# Side chains at the interface of a minibinder and a Thoeris anti-defense 2-like protein

A tyrosine on one strand of the target sits among several binder residues, offering a ring to pack against and a hydroxyl for hydrogen bonds. The target is a Thoeris anti-defense 2-like domain-containing protein from Schitoviridae, and its partner is a helical minibinder of 63 residues.

Target sequence: MNVEMAAEGQFEYALIKLKANLAMSRRGWNGENQFVYYVPANEYPAQTGIAQLAFPSNAVPYEGYFALKNAQGKVSVWVPSTGDLLADDWYEFDMAAYFQEQTALPSP

Starting binder sequence: QSIYEIYLRFFKLQQKSRSLEVMQEMKRVYRQYKAEGELRKAAGVKRAFQLFIPPEYADFLEQ

Backbone model:
Amino acid sequence: MNVEMAAEGQFEYALIKLKANLAMSRRGWNGENQFVYYVPANEYPAQTGIAQLAFPSNAVPYEGYFALKNAQGKVSVWVPSTGDLLADDWYEFDMAAYFQEQTALPSP
Amino acid sequence: QSIYEIYLRFFKLQQKSRSLEVMQEMKRVYRQYKAEGELRKAAGVKRAFQLFIPPEYADFLEQ
Repeated sequence: MNVEMAAEGQFEYALIKLKANLAMSRRGWNGENQFVYYVPANEYPAQTGIAQLAFPSNAVPYEGYFALKNAQGKVSVWVPSTGDLLADDWYEFDMAAYFQEQTALPSP
Repeated sequence: QSIYEIYLRFFKLQQKSRSLEVMQEMKRVYRQYKAEGELRKAAGVKRAFQLFIPPEYADFLEQ
């Protein structure tokens, strides 16, 4: 199937954008600045004591995952609901505006 | 100049480098921006770190 024919707003459309390293959100989400994005697989240093014991090479291989930045500013692994998969309100989140807002210094 | 460009710089670097190397470079740049008084750019590095570096490494920039 040619994914270029995925209807805008559908999860198939969002998935194409996510794999292109674009952040996606849903218009129905109530949280401010809530978005999902793809974090590719990579190798990380063992930081915790358990990780250091399990990975004496100091190399922890992480698989790729989708991340959710929630309305409280925290990042977690995103596990889509069936409602997310069936939704038609997906849109590309404006990361440039987000970074501009999040790094603004307060006025004196 | 867009602070999001800081995110894109390190995201691109992570595609061709191991995350430890990227994290070390982010720490170096973060410290440099702070020392130069470039507080918005330092905040941009920290925000980028929080987005694509797993949270078990959250203290790495301040160590």

That tyrosine is Y44. The site also includes target strand residues such as F35, Y37 and E43, and a target helix bearing Y98, F99 and T103. All structures and changes in binding described here are computed predictions, not measurements. Each trial makes one edit to the template, meaning the best binder so far.

## Trial 1

Binder L51, in helix 3, rests against target F35, Y37, K69 and F99, and its backbone hydrogen-bonds to Y37. What does L to A at position 51 do?

Result: The variant is a poorer predicted binder and is set aside. Its placement on the target is uncertain, so no new contacts can be described. Alanine is probably too small to fill this largely aromatic pocket.

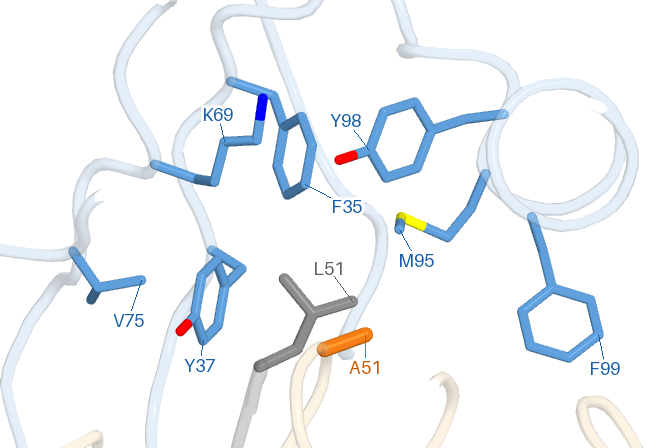
L to A at position 51, with the old side chain gray, the new one orange, and target residues including F35, Y37, K69 and F99 blue. Only one of the repeated predictions is pictured each time, with dashes for its possible hydrogen bonds; some don't hold up in repeat predictions, and the text doesn't count them.

## Trial 2

Binder L39, also in helix 3, touches target L105. How does L to Y at position 39 fare?

Result: Predicted binding is about the same, and the template stays. The tyrosine finds no lasting contact with the target, which suggests that the leucine's contact contributes little.

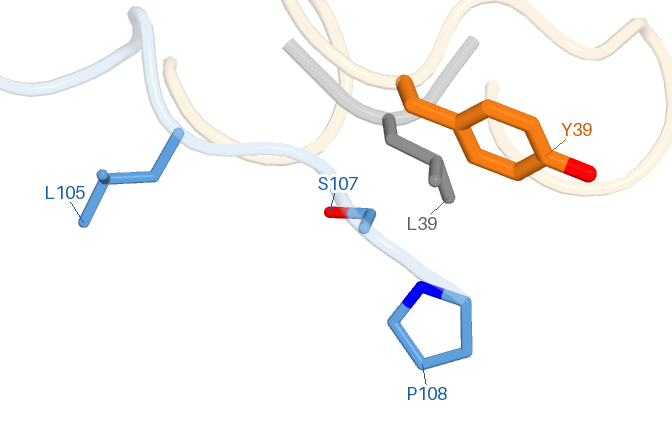
L to Y at position 39, with target L105, S107 and P108.

## Trial 3

In helix 2, binder L20 lies against target P45. What follows from L to E at position 20?

Result: The predicted effect is neutral, so leucine remains. Glutamate still meets P45, plausibly through the nonpolar part of its side chain. Elsewhere, binder R40 loses a hydrogen bond to the backbone of target Q100.

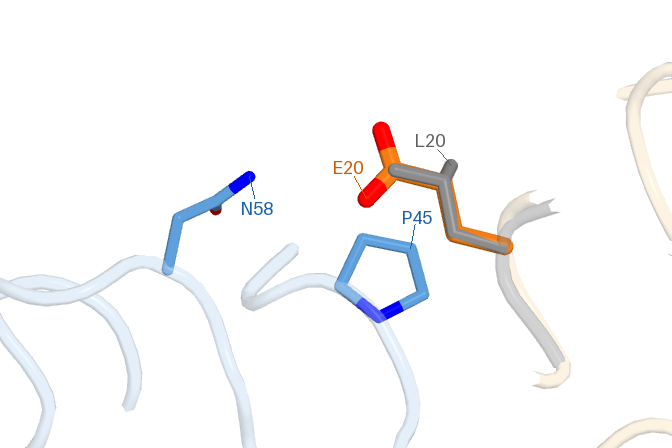
L to E at position 20, with target P45 and N58.

## Trial 4

Binder A43, in helix 3, contacts target T103. Does A to T at position 43 change the prediction?

Result: The variant ranks about level with the template and is not adopted. Threonine keeps the T103 contact. Binder R40 loses hydrogen bonds to the target's Q100 backbone and T103 side chain, and binder R47 loses its bond to target Y98, so these bonds may matter little.

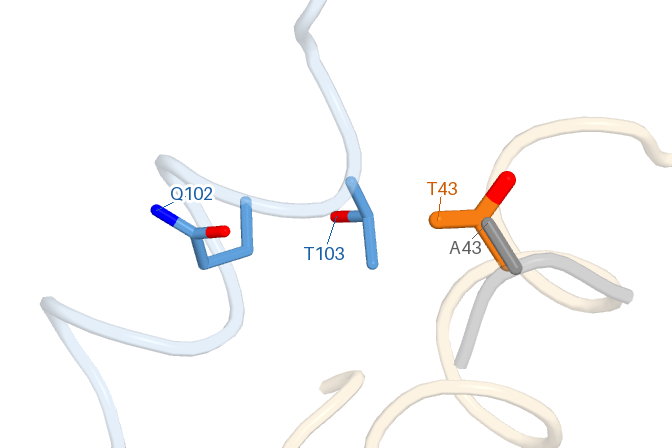
A to T at position 43, with target Q102 and T103.

## Trial 5

From helix 3, binder R47 hydrogen-bonds to target Y98 and lies against both Y98 and F99. What is the effect of R to L at position 47?

Result: The variant is a better predicted binder and becomes the template. Leucine gives up the hydrogen bond, keeps both aromatic contacts and adds target Q102. A compact nonpolar side chain likely suits this patch better than a flexible, charged one.

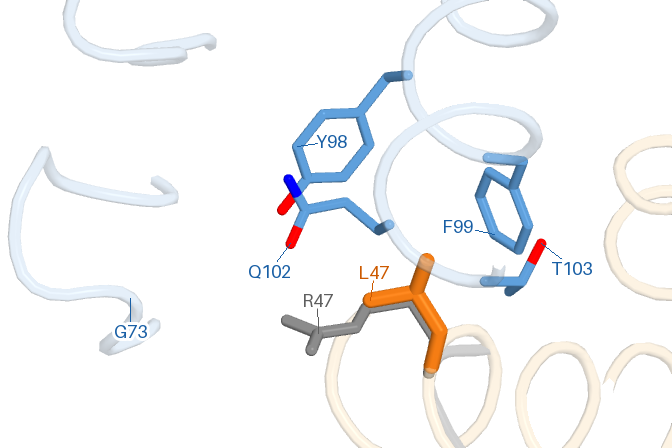
R to L at position 47, with target residues including Y98, F99 and Q102.

## Trial 6

Binder Q14, in helix 1, hydrogen-bonds to target N42 through its backbone and to target Y44 through its side chain. How does Q to T at position 14 compare?

Result: The predicted effect is negative, and glutamine stays. The backbone bond survives, but the bond to Y44 disappears. Threonine is polar too, yet apparently too short to reach the tyrosine.

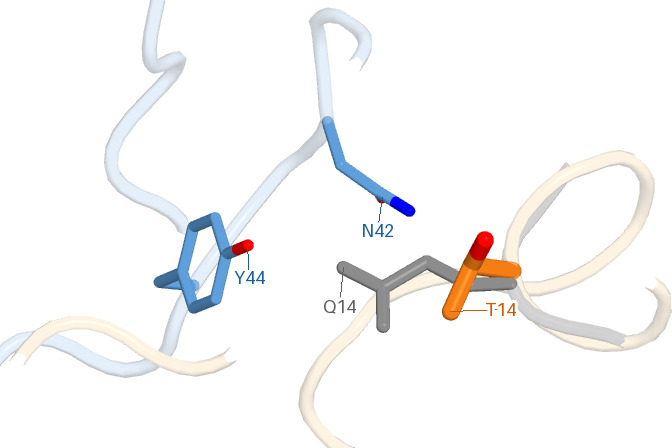
Q to T at position 14, with target N42 and Y44.

## Trial 7

Binder L51 sits among target F35, Y37, K69 and F99. What happens with L to F at position 51?

Result: This is a poorer predicted binder, so the template is unchanged. No reliable bound arrangement emerges, leaving no contacts to explain the outcome. One possibility is that the rigid ring fits badly in the space leucine occupies.

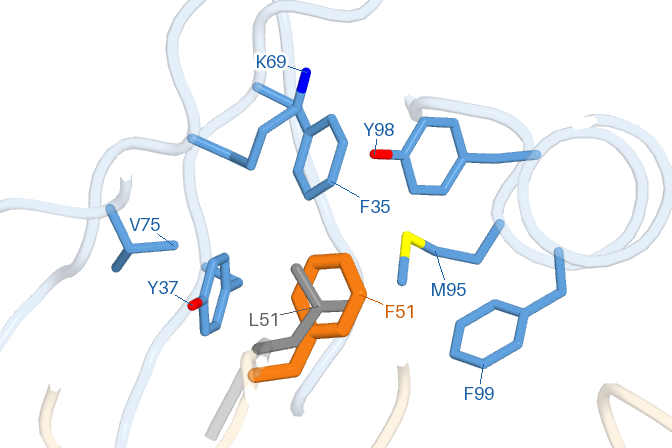
L to F at position 51, with target residues including F35, Y37, K69 and F99.

## Trial 8

Near the start of helix 1, binder I3 touches target F99 and T103. What does I to P at position 3 bring?

Result: The predicted effect is strongly positive, and the edit joins L47 in the template. Proline touches only T103. Binder R18 gains packing against target E43, while binder R40 loses its bond to the target Q100 backbone and binder A48 loses contact with F99. These changes do not readily explain the gain. Proline is often tolerated in a helix's first turn and may steady this one.

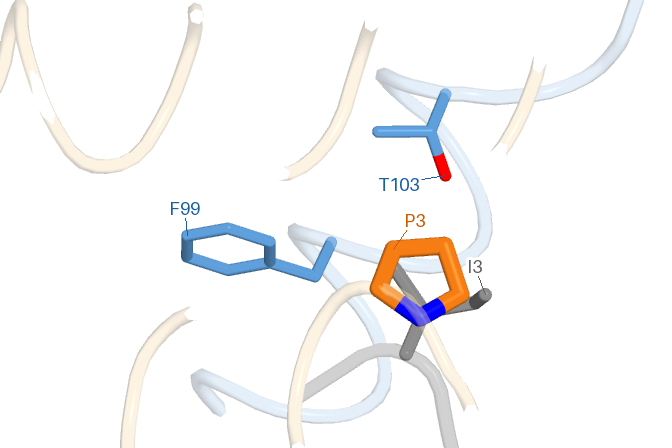
I to P at position 3, with target F99 and T103.

## Trial 9

In the new template, binder L51 still contacts target F35, Y37, K69 and F99. How does L to M at position 51 rank?

Result: Methionine gives a poorer predicted binder and is not kept. It preserves the backbone bond to Y37 and most of the packing, but trades K69 for target M95. Hydrophobicity alone seems insufficient, and leucine's branched shape may matter.

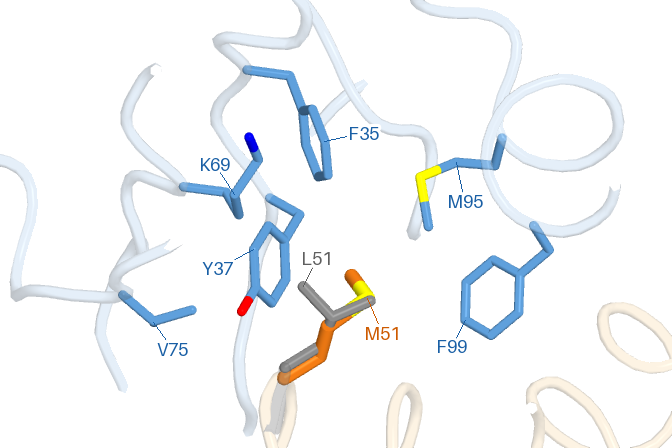
L to M at position 51, with target residues including F35, Y37, M95 and F99.

## Trial 10

Binder L51 presents a nonpolar surface to target F35, Y37, K69 and F99. What comes of L to Q at position 51?

Result: The predicted effect is strongly negative, and leucine stays. Glutamine retains the packing and backbone bond with Y37 and adds a side-chain bond to it, but loses the other pocket contacts. Binder A48 regains contact with target F99. The extra hydrogen bond probably cannot repay the lost packing and the cost of shielding an amide from water.

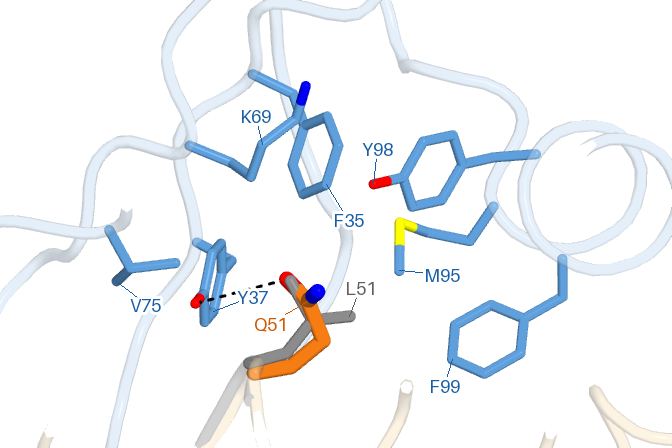
L to Q at position 51, with target residues including F35, Y37, K69 and F99.

## Trial 11

Binder R18, in the loop before helix 2, lies along target E43 and forms a salt bridge with it. What does R to S at position 18 do?

Result: The variant is a poorer predicted binder and is dropped. Serine only grazes target N42 and E43. Binder L20 loses its backbone bond to E43, and binder M23 and I53 lose contact with target P45 and Y44, respectively. Removing the salt bridge may loosen this whole stretch.

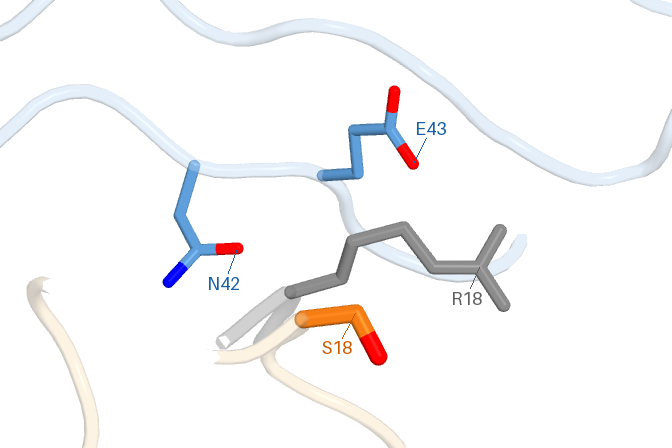
R to S at position 18, with target N42 and E43.

## Trial 12

Binder R18 meets target E43 through both charge and packing. How does R to L at position 18 turn out?

Result: The predicted effect is negative, so arginine remains. Leucine rests against E43, but the salt bridge is gone, as is binder L20's backbone bond to that residue. Packing seems unable to replace the charge pairing.

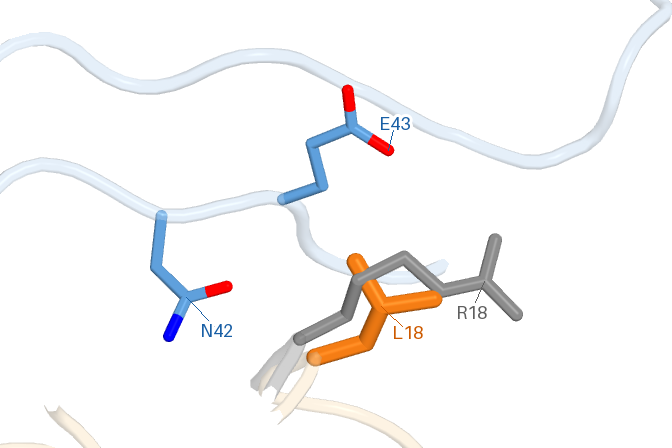
R to L at position 18, with target N42 and E43.

## Trial 13

Binder Y57, in the loop after helix 3, contacts target Y44, P45 and Q47. It also hydrogen-bonds to the P45 backbone and to target Y62. What follows from Y to M at position 57?

Result: This is a far poorer predicted binder, and the template keeps tyrosine. Methionine has the same packing partners but makes neither hydrogen bond. Binder Y7 also loses contact with target M95, and binder L20 its backbone bond to target E43. The tyrosine's hydroxyl likely helps fix the loop in place.

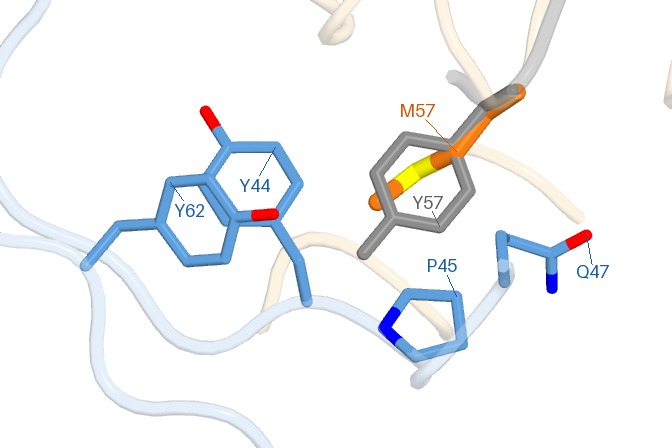
Y to M at position 57, with target Y44, P45, Q47 and Y62.

## Trial 14

Binder R40, in helix 3, hydrogen-bonds to the backbone of target T103 and touches target L105. How does R to F at position 40 fare?

Result: The edit has a negative predicted effect and is not carried forward. Phenylalanine exchanges both interactions for contact with target A104. Its ring cannot donate a hydrogen bond to a backbone carbonyl, which may account for the decline.

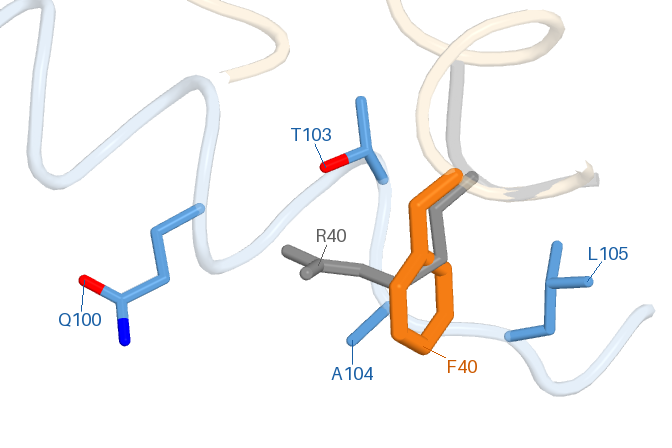
R to F at position 40, with target Q100, T103, A104 and L105.

## Trial 15

Just beyond helix 3, binder P54 nestles against target Y44 and Y62. What happens with P to I at position 54?

Result: Isoleucine makes a far poorer predicted binder, so proline stays. The new side chain touches Y44 but not Y62. Binder F11 loses contact with target P40, although binder R40 gains a hydrogen bond to target T103. Proline's ring probably both shapes the loop and fits the tyrosines.

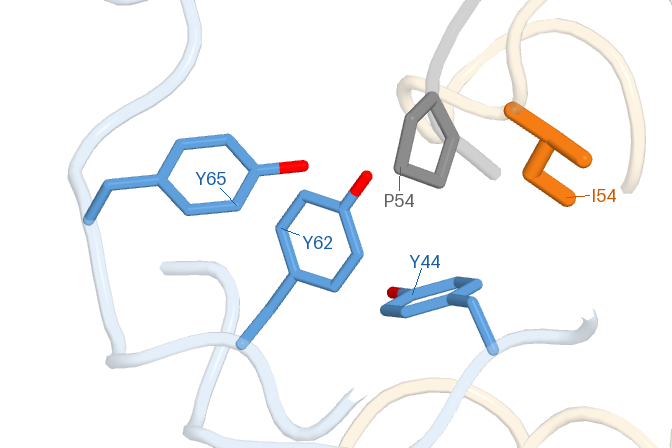
P to I at position 54, with target Y44, Y62 and Y65.

## Trial 16

At the end of helix 3, binder F52 contacts target V39, and its backbone hydrogen-bonds to target Y44. What is the effect of F to L at position 52?

Result: The variant is a better predicted binder, and L52 enters the template alongside P3 and L47. Leucine only brushes V39 and Y44, and binder F11 loses contact with target P40. The contacts do not explain the improvement, though a smaller side chain might relieve crowding.

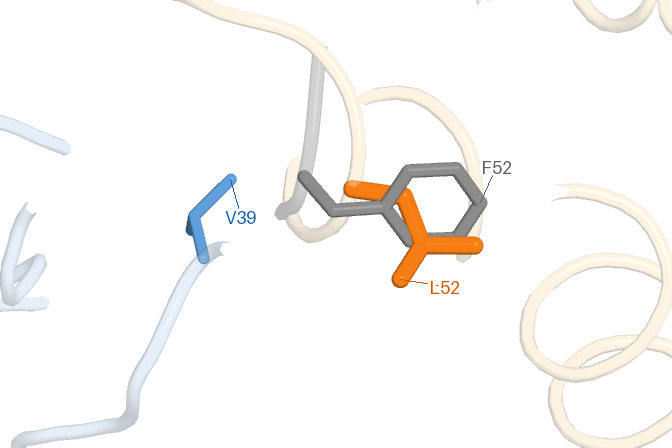
F to L at position 52, with target V39.

## Trial 17

Now beside another leucine, binder L51 retains its contacts with target F35, Y37, K69 and F99 and its backbone bond to Y37. How does L to W at position 51 compare?

Result: The predicted effect is strongly negative, and the template stands. Tryptophan touches target A23, F35, Y37 and M95, but loses K69, F99 and the backbone bond. Its bulk likely forces a different seating in the pocket.

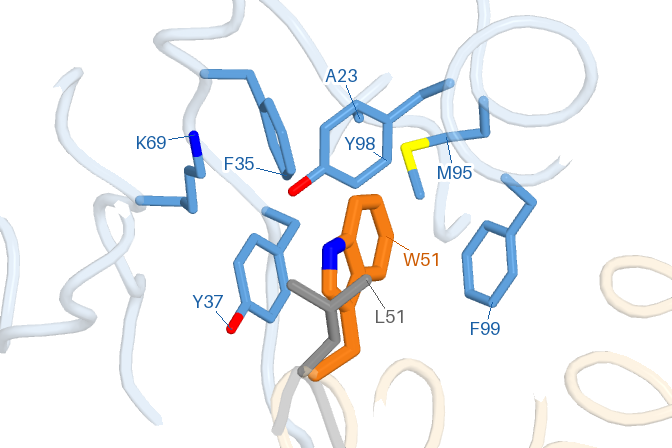
L to W at position 51, with target residues including A23, F35, Y37 and M95.

## Trial 18

Binder P54 continues to lie against target Y44 and Y62. What does P to V at position 54 do?

Result: Valine yields a poorer predicted binder and is not adopted. It keeps both contacts and adds target Y65, so lost partners cannot explain the outcome. As with isoleucine, the missing feature may be proline's restraint on the backbone.

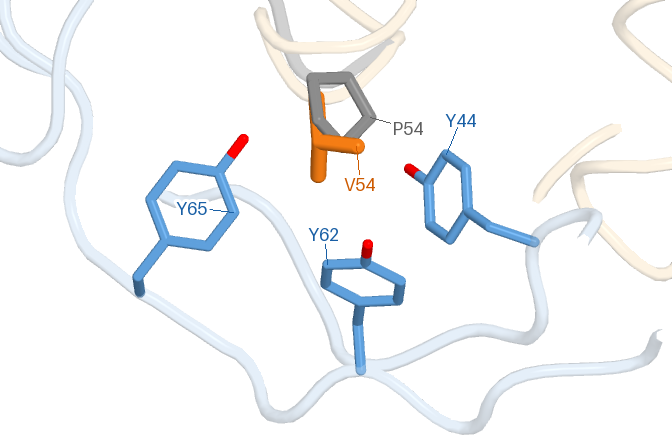
P to V at position 54, with target Y44, Y62 and Y65.

## Trial 19

Binder R18 still packs and pairs its charge with target E43. What comes of R to Y at position 18?

Result: The variant is a far poorer predicted binder, and arginine stays. Tyrosine contacts target E43 and Y44 and hydrogen-bonds to the target N58 backbone, while binder P3 and Q15 gain contact with target F99 and P40, respectively. However, the salt bridge disappears, along with binder S19's side-chain bonds to target N42 and Y44 and binder L20's backbone bond to E43. The new contacts apparently cannot offset the disrupted polar network.

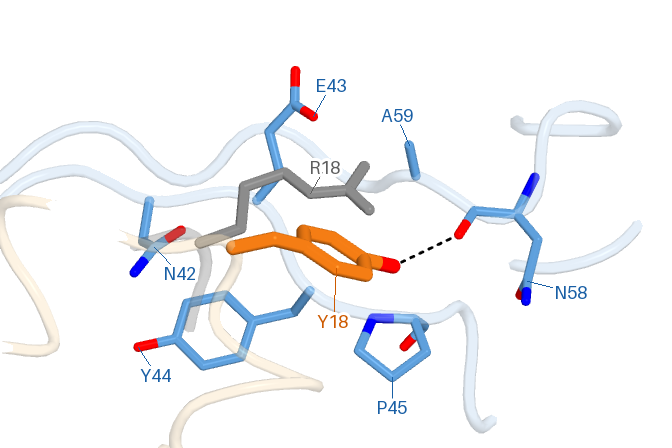
R to Y at position 18, with target residues including N42, E43, Y44 and N58.

## The best design

The top-ranked variant combines I to P at position 3, R to L at position 47 and F to L at position 52. It is a far better predicted binder than the start, and its interface is modelled with confidence.

Final binder sequence: QSPYEIYLRFFKLQQKSRSLEVMQEMKRVYRQYKAEGELRKAAGVKLAFQLLIPPEYADFLEQ

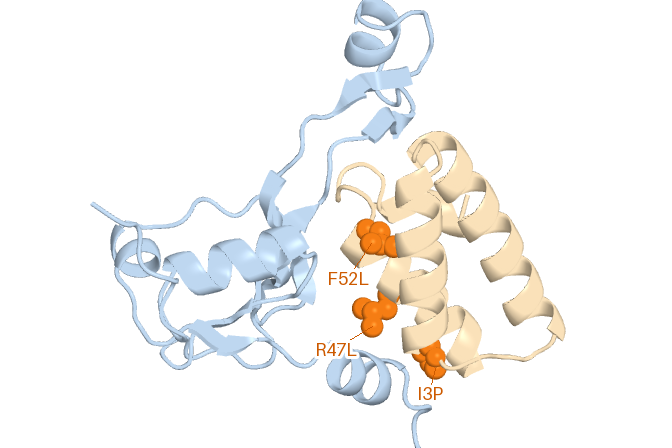
The whole final complex, with the target pale blue, the binder pale orange and the side chains that differ from the start as orange spheres.

## What this target wants from a binder

Around target F35, Y37, Y98 and F99, the predictions favor nonpolar side chains of moderate size. Leucine at binder position 51 outranks smaller, more flexible, polar and aromatic replacements, and leucine outranks arginine at position 47. They also favor proline at binder position 3 and leucine at 52, for reasons the contacts leave unclear.

Around target E43, Y44 and Y62, the predictions favor specific polar partners and a restrained loop. On the binder, that means glutamine at 14 to reach the target's Y44, arginine at 18 for the salt bridge, proline at 54, and tyrosine at 57 for both packing and hydrogen bonds. Near target T103, arginine is preferred to phenylalanine at binder position 40. Binder positions 20, 39 and 43 each tolerate the one edit tried there.

The predictions argue against resizing binder L51, removing the charge of R18, or giving up the ring of P54 or the hydrogen bonds of Y57, even when a replacement touches more of the target.